# Designing a minibinder against a DUF4258 protein

The target was a DUF4258 domain-containing protein from Pseudomonadota, possibly one domain of a longer chain.

Target sequence: MNDANMQRIIRELAQKSENVFFEPHAKKRMRQRNITPTQVYACLRKGVIDEPAHENIRGNWKCTLRHQHAGDLVRLTAVIEKDENGDWIAVVTVF

Starting binder, 89 residues: QEEEEEEEEKEILEAFEEIEKELEELLKEIEESGSKEAVAEFRERFREIRKAFGRYLELALQNPKLYDEFDEIQDLVYFIIEALKKLLQ

The two are predicted to dock like this:
Amino acid sequence: MNDANMQRIIRELAQKSENVFFEPHAKKRMRQRNITPTQVYACLRKGVIDEPAHENIRGNWKCTLRHQHAGDLVRLTAVIEKDENGDWIAVVTVF
Amino acid sequence: QEEEEEEEEKEILEAFEEIEKELEELLKEIEESGSKEAVAEFRERFREIRKAFGRYLELALQNPKLYDEFDEIQDLVYFIIEALKKLLQ
């Protein structure tokens, strides 16, 4: 999978908020950095690849996205999770 | 106008409480009775609960007062995802 395709897939999935979930580490970082869920969804829906997409050890595609929202730069790491019923996004951490 | 916003918040919080209950029941079933063969059925049930949550999530993202409840539901979602992965190992 290349960066352009991963970015497109993430944007498509993130249009429906039920396709996104947040790992506990990401939620901890959001509180520490005062990053809101709204900013994270904006980054998923409008962001650009910041670190190249790569396949993790479990076979899932992972990348880093960035987006400037209301003057704030938000960066996050996302993984596309797959099951037989469809794909969803895991937000692993935010910066 | 203040009363209408409070009534909407109350309706969303009540929906989140029901969603939390459904997720807790699902997690309990996965942990107590789950098997690798049942994962597909659990995923479908999980997806239906997440769809029900999705409508309220978009409204909740506009109201910072609801972020604590959002956070609690996301914990349950994470626990279910991990529990399902464990069944596949």

The site spanned the target's helices, strands and loops, with Phe21, Phe22, Pro24, Pro37 and Tyr41 lying among charged residues such as Glu18, Lys27 and Arg31. The binder faced it with helices 2 and 3. All structures and binding effects here were computed, not measured.

Each design was made from the current lead, initially the starting binder, and compared with it. Mutations always refer to the binder.

## 1. Arg47→Gln/Lys51→His

This helix 2 pair left predicted binding about the same. Gln47 lost arginine's hydrogen bond to the backbone of target Asn85, while His51 gained one to target Glu18. The two may have offset each other, and neither was kept.

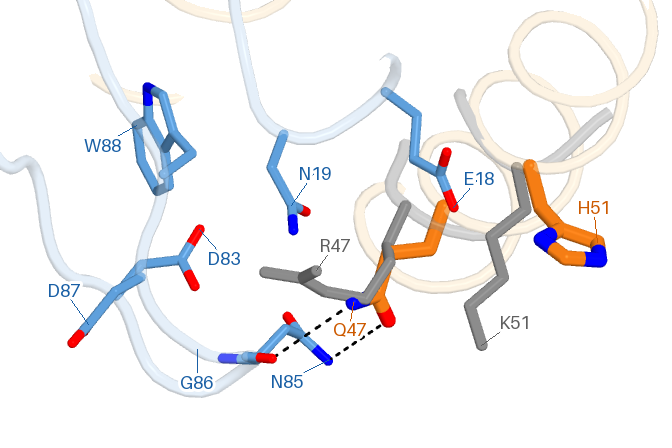
Arg47→Gln/Lys51→His near target Glu18 and Asn85, with old side chains gray, new ones orange and target residues blue. Here and below, any dashes link polar atoms that lie close in one sampled model; the description keeps to bonds found in a majority of the models.

## 2. Leu61→Phe/Gln74→Leu/Tyr78→Phe

These mutations were predicted to impair binding and were dropped. Leu61 had rested on target Pro37 and Tyr41, Gln74 had hydrogen-bonded to the backbone of target Phe22, and Tyr78 had covered target Pro24. The mutant could not be docked reliably, so the cause remained uncertain.

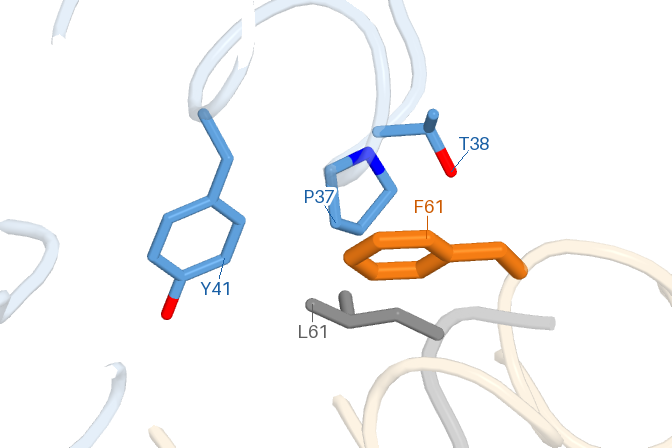
Leu61→Phe beside target Pro37, Thr38 and Tyr41.

## 3. Glu58→Asp

Shortening this helix 2 acid made little difference to the prediction. Asp58 hardly reached target Arg45, glutamate's salt-bridge partner, suggesting that the bridge was dispensable, though packing gained elsewhere may have compensated. Glu58 stayed.

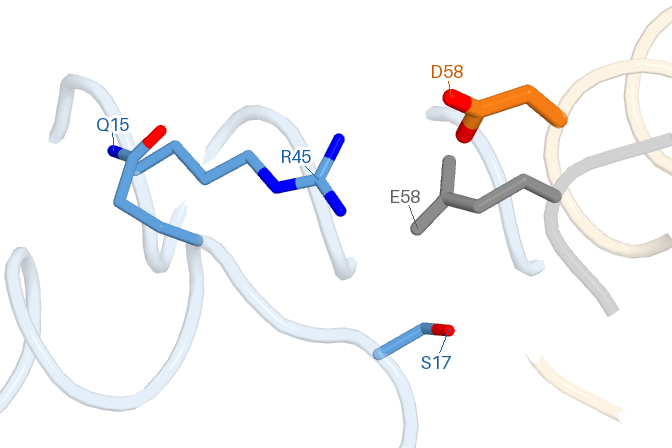
Glu58→Asp near target Ser17 and Arg45.

## 4. Gly34→Asn/Asn63→Phe/Glu82→Gln

This design came out level in the prediction and was set aside. None of these positions, two in loops and one on helix 3, touched the target consistently before or after. Binder Leu61 and Tyr67 lost hydrogen bonds to target Thr38 at no evident cost.

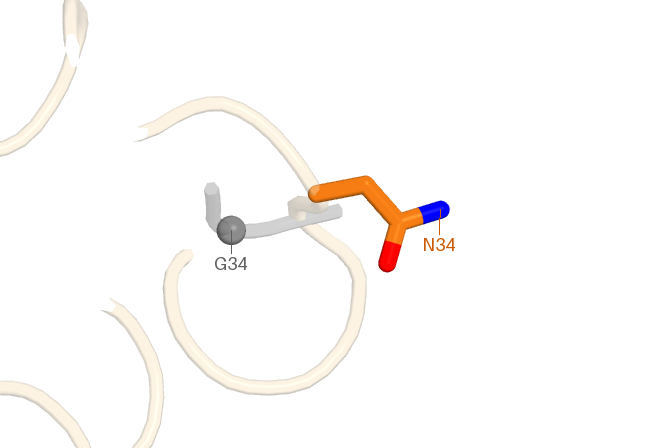
Gly34→Asn, with no target residue close enough to draw.

## 5. Phe70→Trp/Ile81→Asn/Lys85→Arg

These helix 3 mutations were predicted to improve binding. The larger Trp70 kept phenylalanine's contacts with target Phe22 and Pro37 and added Lys27. Asn81 stayed against target Phe21 and also reached Trp88. Arg85, though still near the like-charged target Arg58, formed a salt bridge with target Glu81. Any of these gains could have helped, and all three mutations entered the current lead.

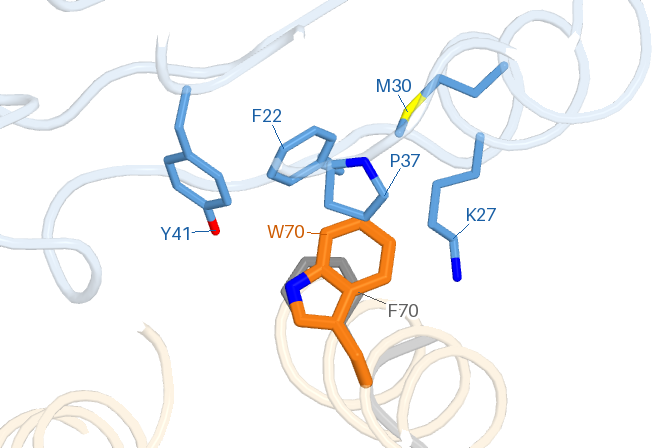
Phe70→Trp among target Phe22, Lys27, Met30 and Pro37.

## 6. Leu57→Val

The valine design came out ahead in the prediction and became the current lead. The smaller helix 2 side chain touched the same target residues, Ser17 and Tyr41, while two hydrogen bonds disappeared elsewhere. The contacts did not explain the gain.

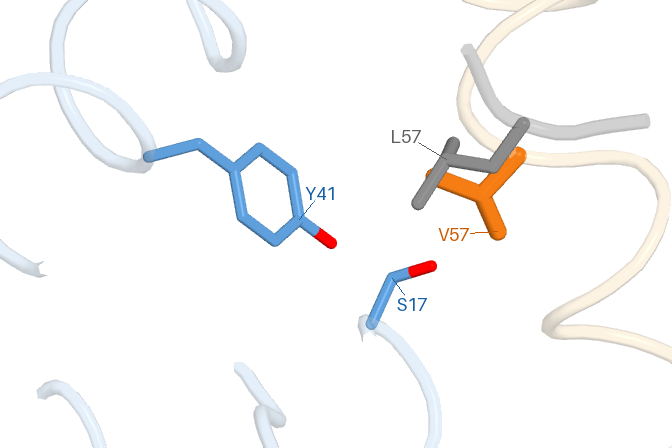
Leu57→Val beside target Ser17 and Tyr41.

## 7. Asp71→Tyr/Gln74→Ser/Tyr78→Trp

Predicted binding improved with this helix 3 trio, which was carried forward. Tyr71 traded salt bridges with target Lys27 and Arg31 for packing against both and against Met30. Ser74 gave up glutamine's contacts with target Phe22 but hydrogen-bonded to Lys27. Trp78 extended tyrosine's coverage of target Glu23 and Pro24 to Phe21 and Phe22. Broader aromatic packing plausibly helped, with the small serine perhaps making room.

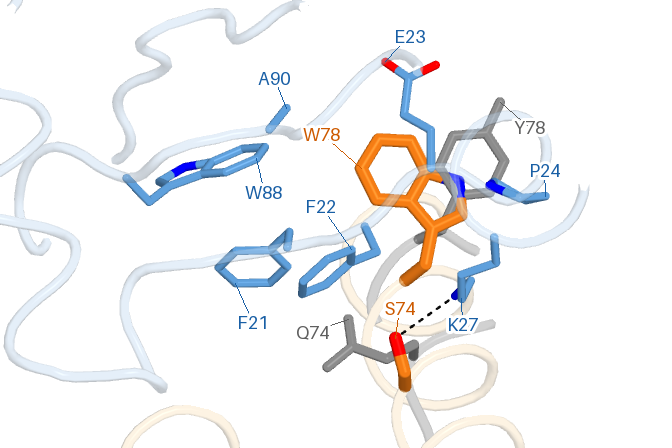
Tyr78→Trp/Gln74→Ser near target Phe21, Phe22, Pro24 and Lys27.

## 8. Gly54→Ala

Adding a methyl group on helix 2 left the prediction essentially unchanged. Glycine's backbone hydrogen bond to target Ser17 gave way to alanine packing against target Glu18, apparently an even exchange. Gly54 remained.

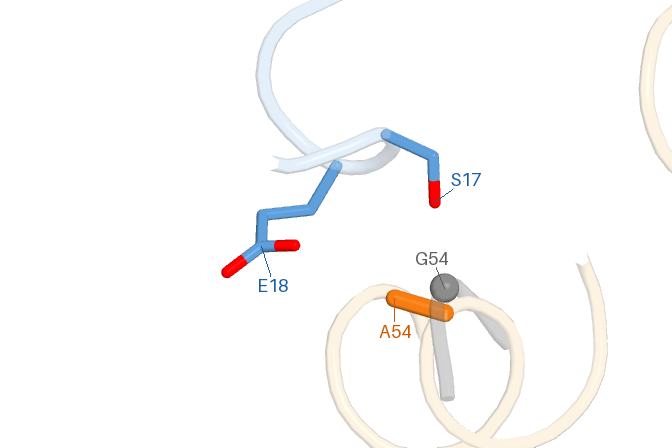
Gly54→Ala beside target Ser17 and Glu18.

## 9. Tyr71→Asp

Restoring the original aspartate was predicted to impair binding. The salt bridges with target Lys27 and Arg31 returned, but the ring's packing against Met30 and Arg31 was lost. Lysine and arginine have long hydrocarbon stems, and covering these and the methionine seemed worth more than pairing the charges. This single mutation isolated a benefit of Tyr71, which stayed.

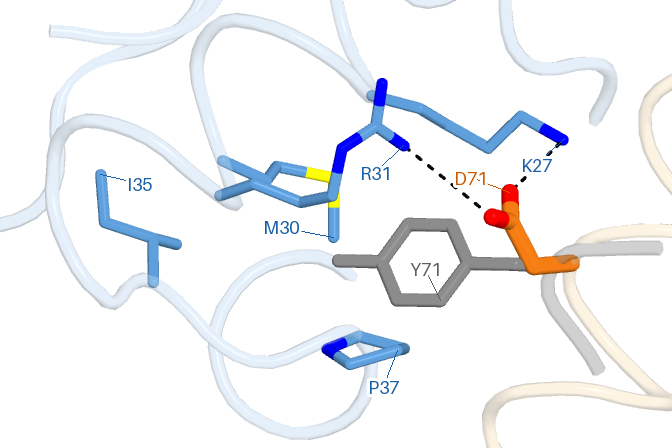
Tyr71→Asp near target Lys27, Met30 and Arg31.

## 10. Glu44→Leu/Arg50→Glu/Tyr67→Ile

This design fell far behind in the prediction and was discarded. Position 44 made no lasting contact either way. On helix 2, Glu50 lost arginine's hydrogen bond to the backbone of target Glu18 and put a negative charge beside that acid. On helix 3, Ile67 lost tyrosine's hold on target Thr36, Pro37 and Thr38. Charge repulsion, lost contacts or both could have been responsible.

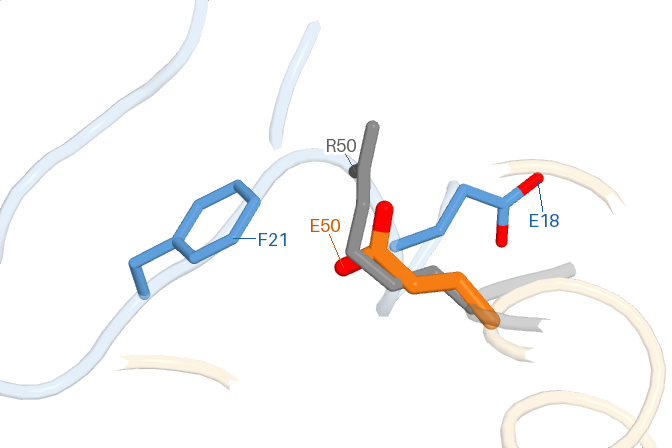
Arg50→Glu beside target Glu18 and Phe21.

## 11. Phe46→Leu/Asp75→Gln/Arg85→Met

Together these were predicted to impair binding severely, and none was kept. Leu46, on helix 2, no longer reached target Phe21. Gln75 touched target Pro24 but lost the salt bridge to Lys27. Met85 removed the like-charge pairing with target Arg58, but also the bridge to Glu81 and packing on Trp88. With three positions losing contacts, no single cause stood out.

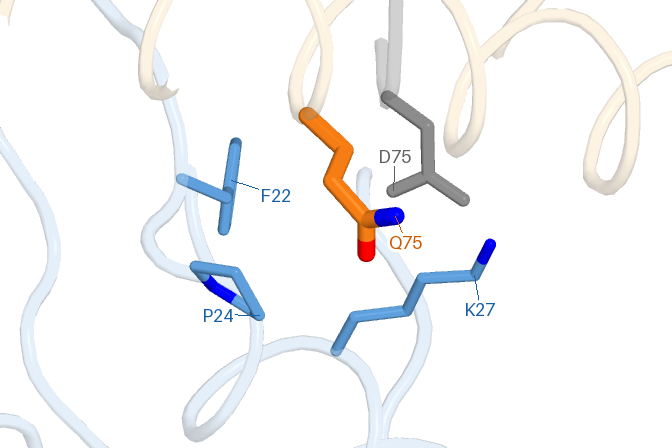
Asp75→Gln near target Phe22, Pro24 and Lys27.

## 12. Lys51→Arg/Tyr67→Phe/Trp78→Leu

The prediction put this design far behind the current lead, which stood. Arg51 added a salt bridge to target Glu18. However, Phe67, lacking a hydroxyl, lost the hydrogen bond to target Thr38, along with packing on Pro37. Leu78 retained only target Pro24 from tryptophan's broad footprint. These losses probably dominated.

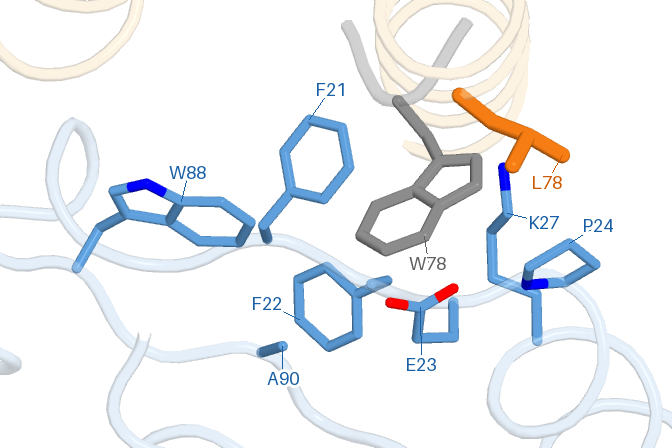
Trp78→Leu near target Phe21, Phe22, Glu23 and Pro24.

## 13. Glu44→Asn/Lys51→Arg/Asp75→Ala

This combination was predicted to impair binding and was dropped. Asn44 gained a hydrogen bond to target Asn85, and Arg51 again paired with target Glu18. Ala75, though, could not form aspartate's salt bridge to target Lys27, and binder Ser74 also lost its hydrogen bonds to that lysine. Releasing Lys27 was the likeliest cost.

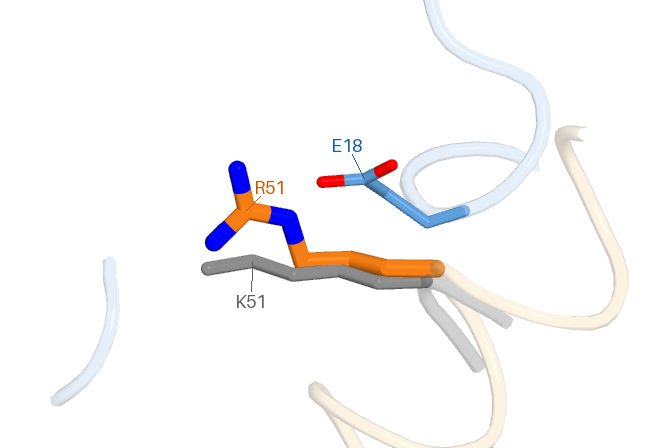
Lys51→Arg beside target Glu18.

## 14. Ser74→Thr/Asp75→Gly/Trp78→Tyr

These substitutions came out behind in the prediction and were not retained. Thr74 kept a hydrogen bond to target Lys27 and touched Phe22, but Gly75 lost the salt bridge to Lys27, and Tyr78 fell short of target Phe21 and Phe22. Glycine's tendency to loosen helices may have compounded those losses.

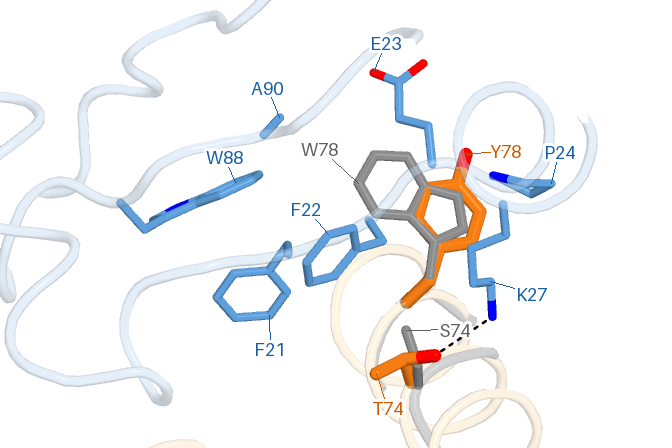
Trp78→Tyr/Ser74→Thr near target Phe21, Phe22, Pro24 and Lys27.

## 15. Lys51→Arg

On its own, this mutation left predicted binding about where it was, so Lys51 stayed. Arginine added a salt bridge to lysine's packing against target Glu18, without evident benefit. This suggested that the other mutations had caused the setbacks in designs 12 and 13.

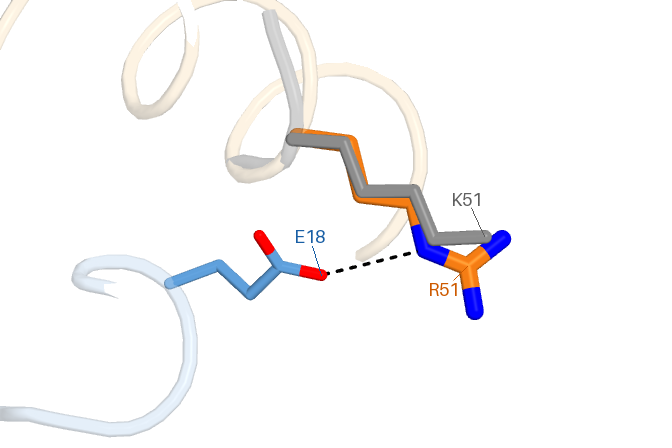
Lys51→Arg next to target Glu18.

## 16. Gly54→Arg/Tyr67→His

This pair came out ahead in the prediction and was adopted. Arg54 replaced glycine's backbone hydrogen bond to target Ser17 with a salt bridge to Glu18 and packing on Lys16, despite that lysine's like charge. His67 preserved tyrosine's packing on target Thr36 and Pro37 and its hydrogen bond to Thr38. The new contacts pointed toward Arg54, but neither mutation was tried alone.

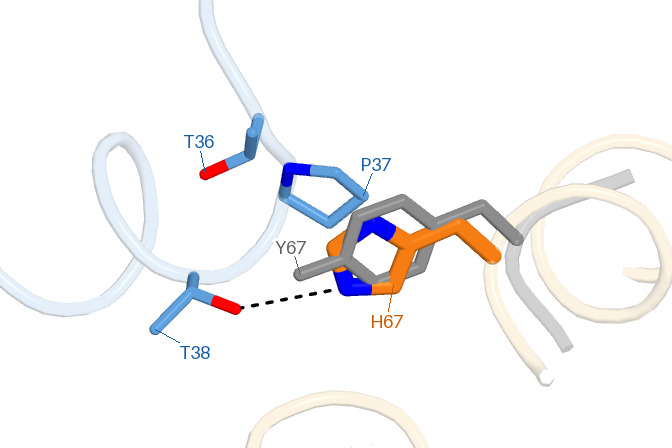
Tyr67→His beside target Thr36, Pro37 and Thr38.

## What the predictions favored

Design 16 was the best overall, with a confidently modelled interface and predicted binding far better than at the start. It carried Gly54→Arg/Leu57→Val/Tyr67→His/Phe70→Trp/Asp71→Tyr/Gln74→Ser/Tyr78→Trp/Ile81→Asn/Lys85→Arg.

Final binder: QEEEEEEEEKEILEAFEEIEKELEELLKEIEESGSKEAVAEFRERFREIRKAFRRYVELALQNPKLHDEWYEISDLVWFINEALRKLLQ

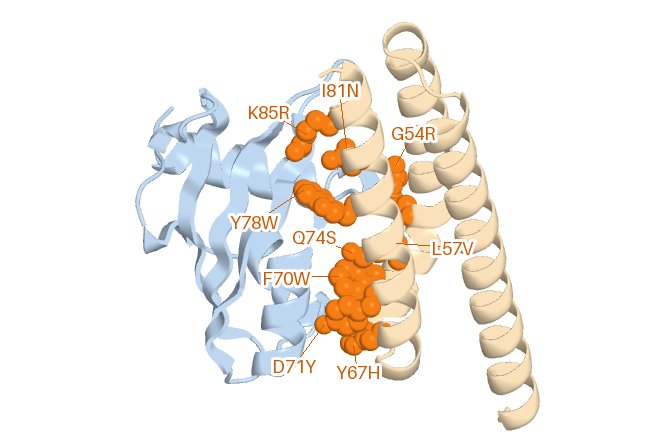
The final complex, with the target pale blue, the binder pale orange and side chains that differ from the start as orange spheres.

The predictions favored large aromatics along binder helix 3: Trp70 against target Phe22, Met30 and Pro37, Tyr71 across target Lys27 and Arg31, and Trp78 over target Phe21 through Pro24. Between them, a small polar Ser74 and an acidic Asp75 held target Lys27. At binder position 67, a ring able to hydrogen-bond, histidine or tyrosine, suited target Thr36 through Thr38. Asn81 and Arg85 also arrived in a favored design.

On helix 2, the favored arrangement placed Arg50 and Arg54 by target Glu18, Phe46 against target Phe21, a compact Val57 by target Ser17, and Leu61 on target Pro37 and Tyr41. Only Val57 and Tyr71 showed their benefit in single-mutation comparisons, so the other preferences were less certain.

The predictions argued against designs that shrank Trp78, removed the charge of Asp75, put an acid at binder position 50 or 71, or made position 67 purely hydrophobic. Salt bridges alone were a poor guide: adding one at position 51 made little difference, and at position 71 an aromatic ring came out ahead of two.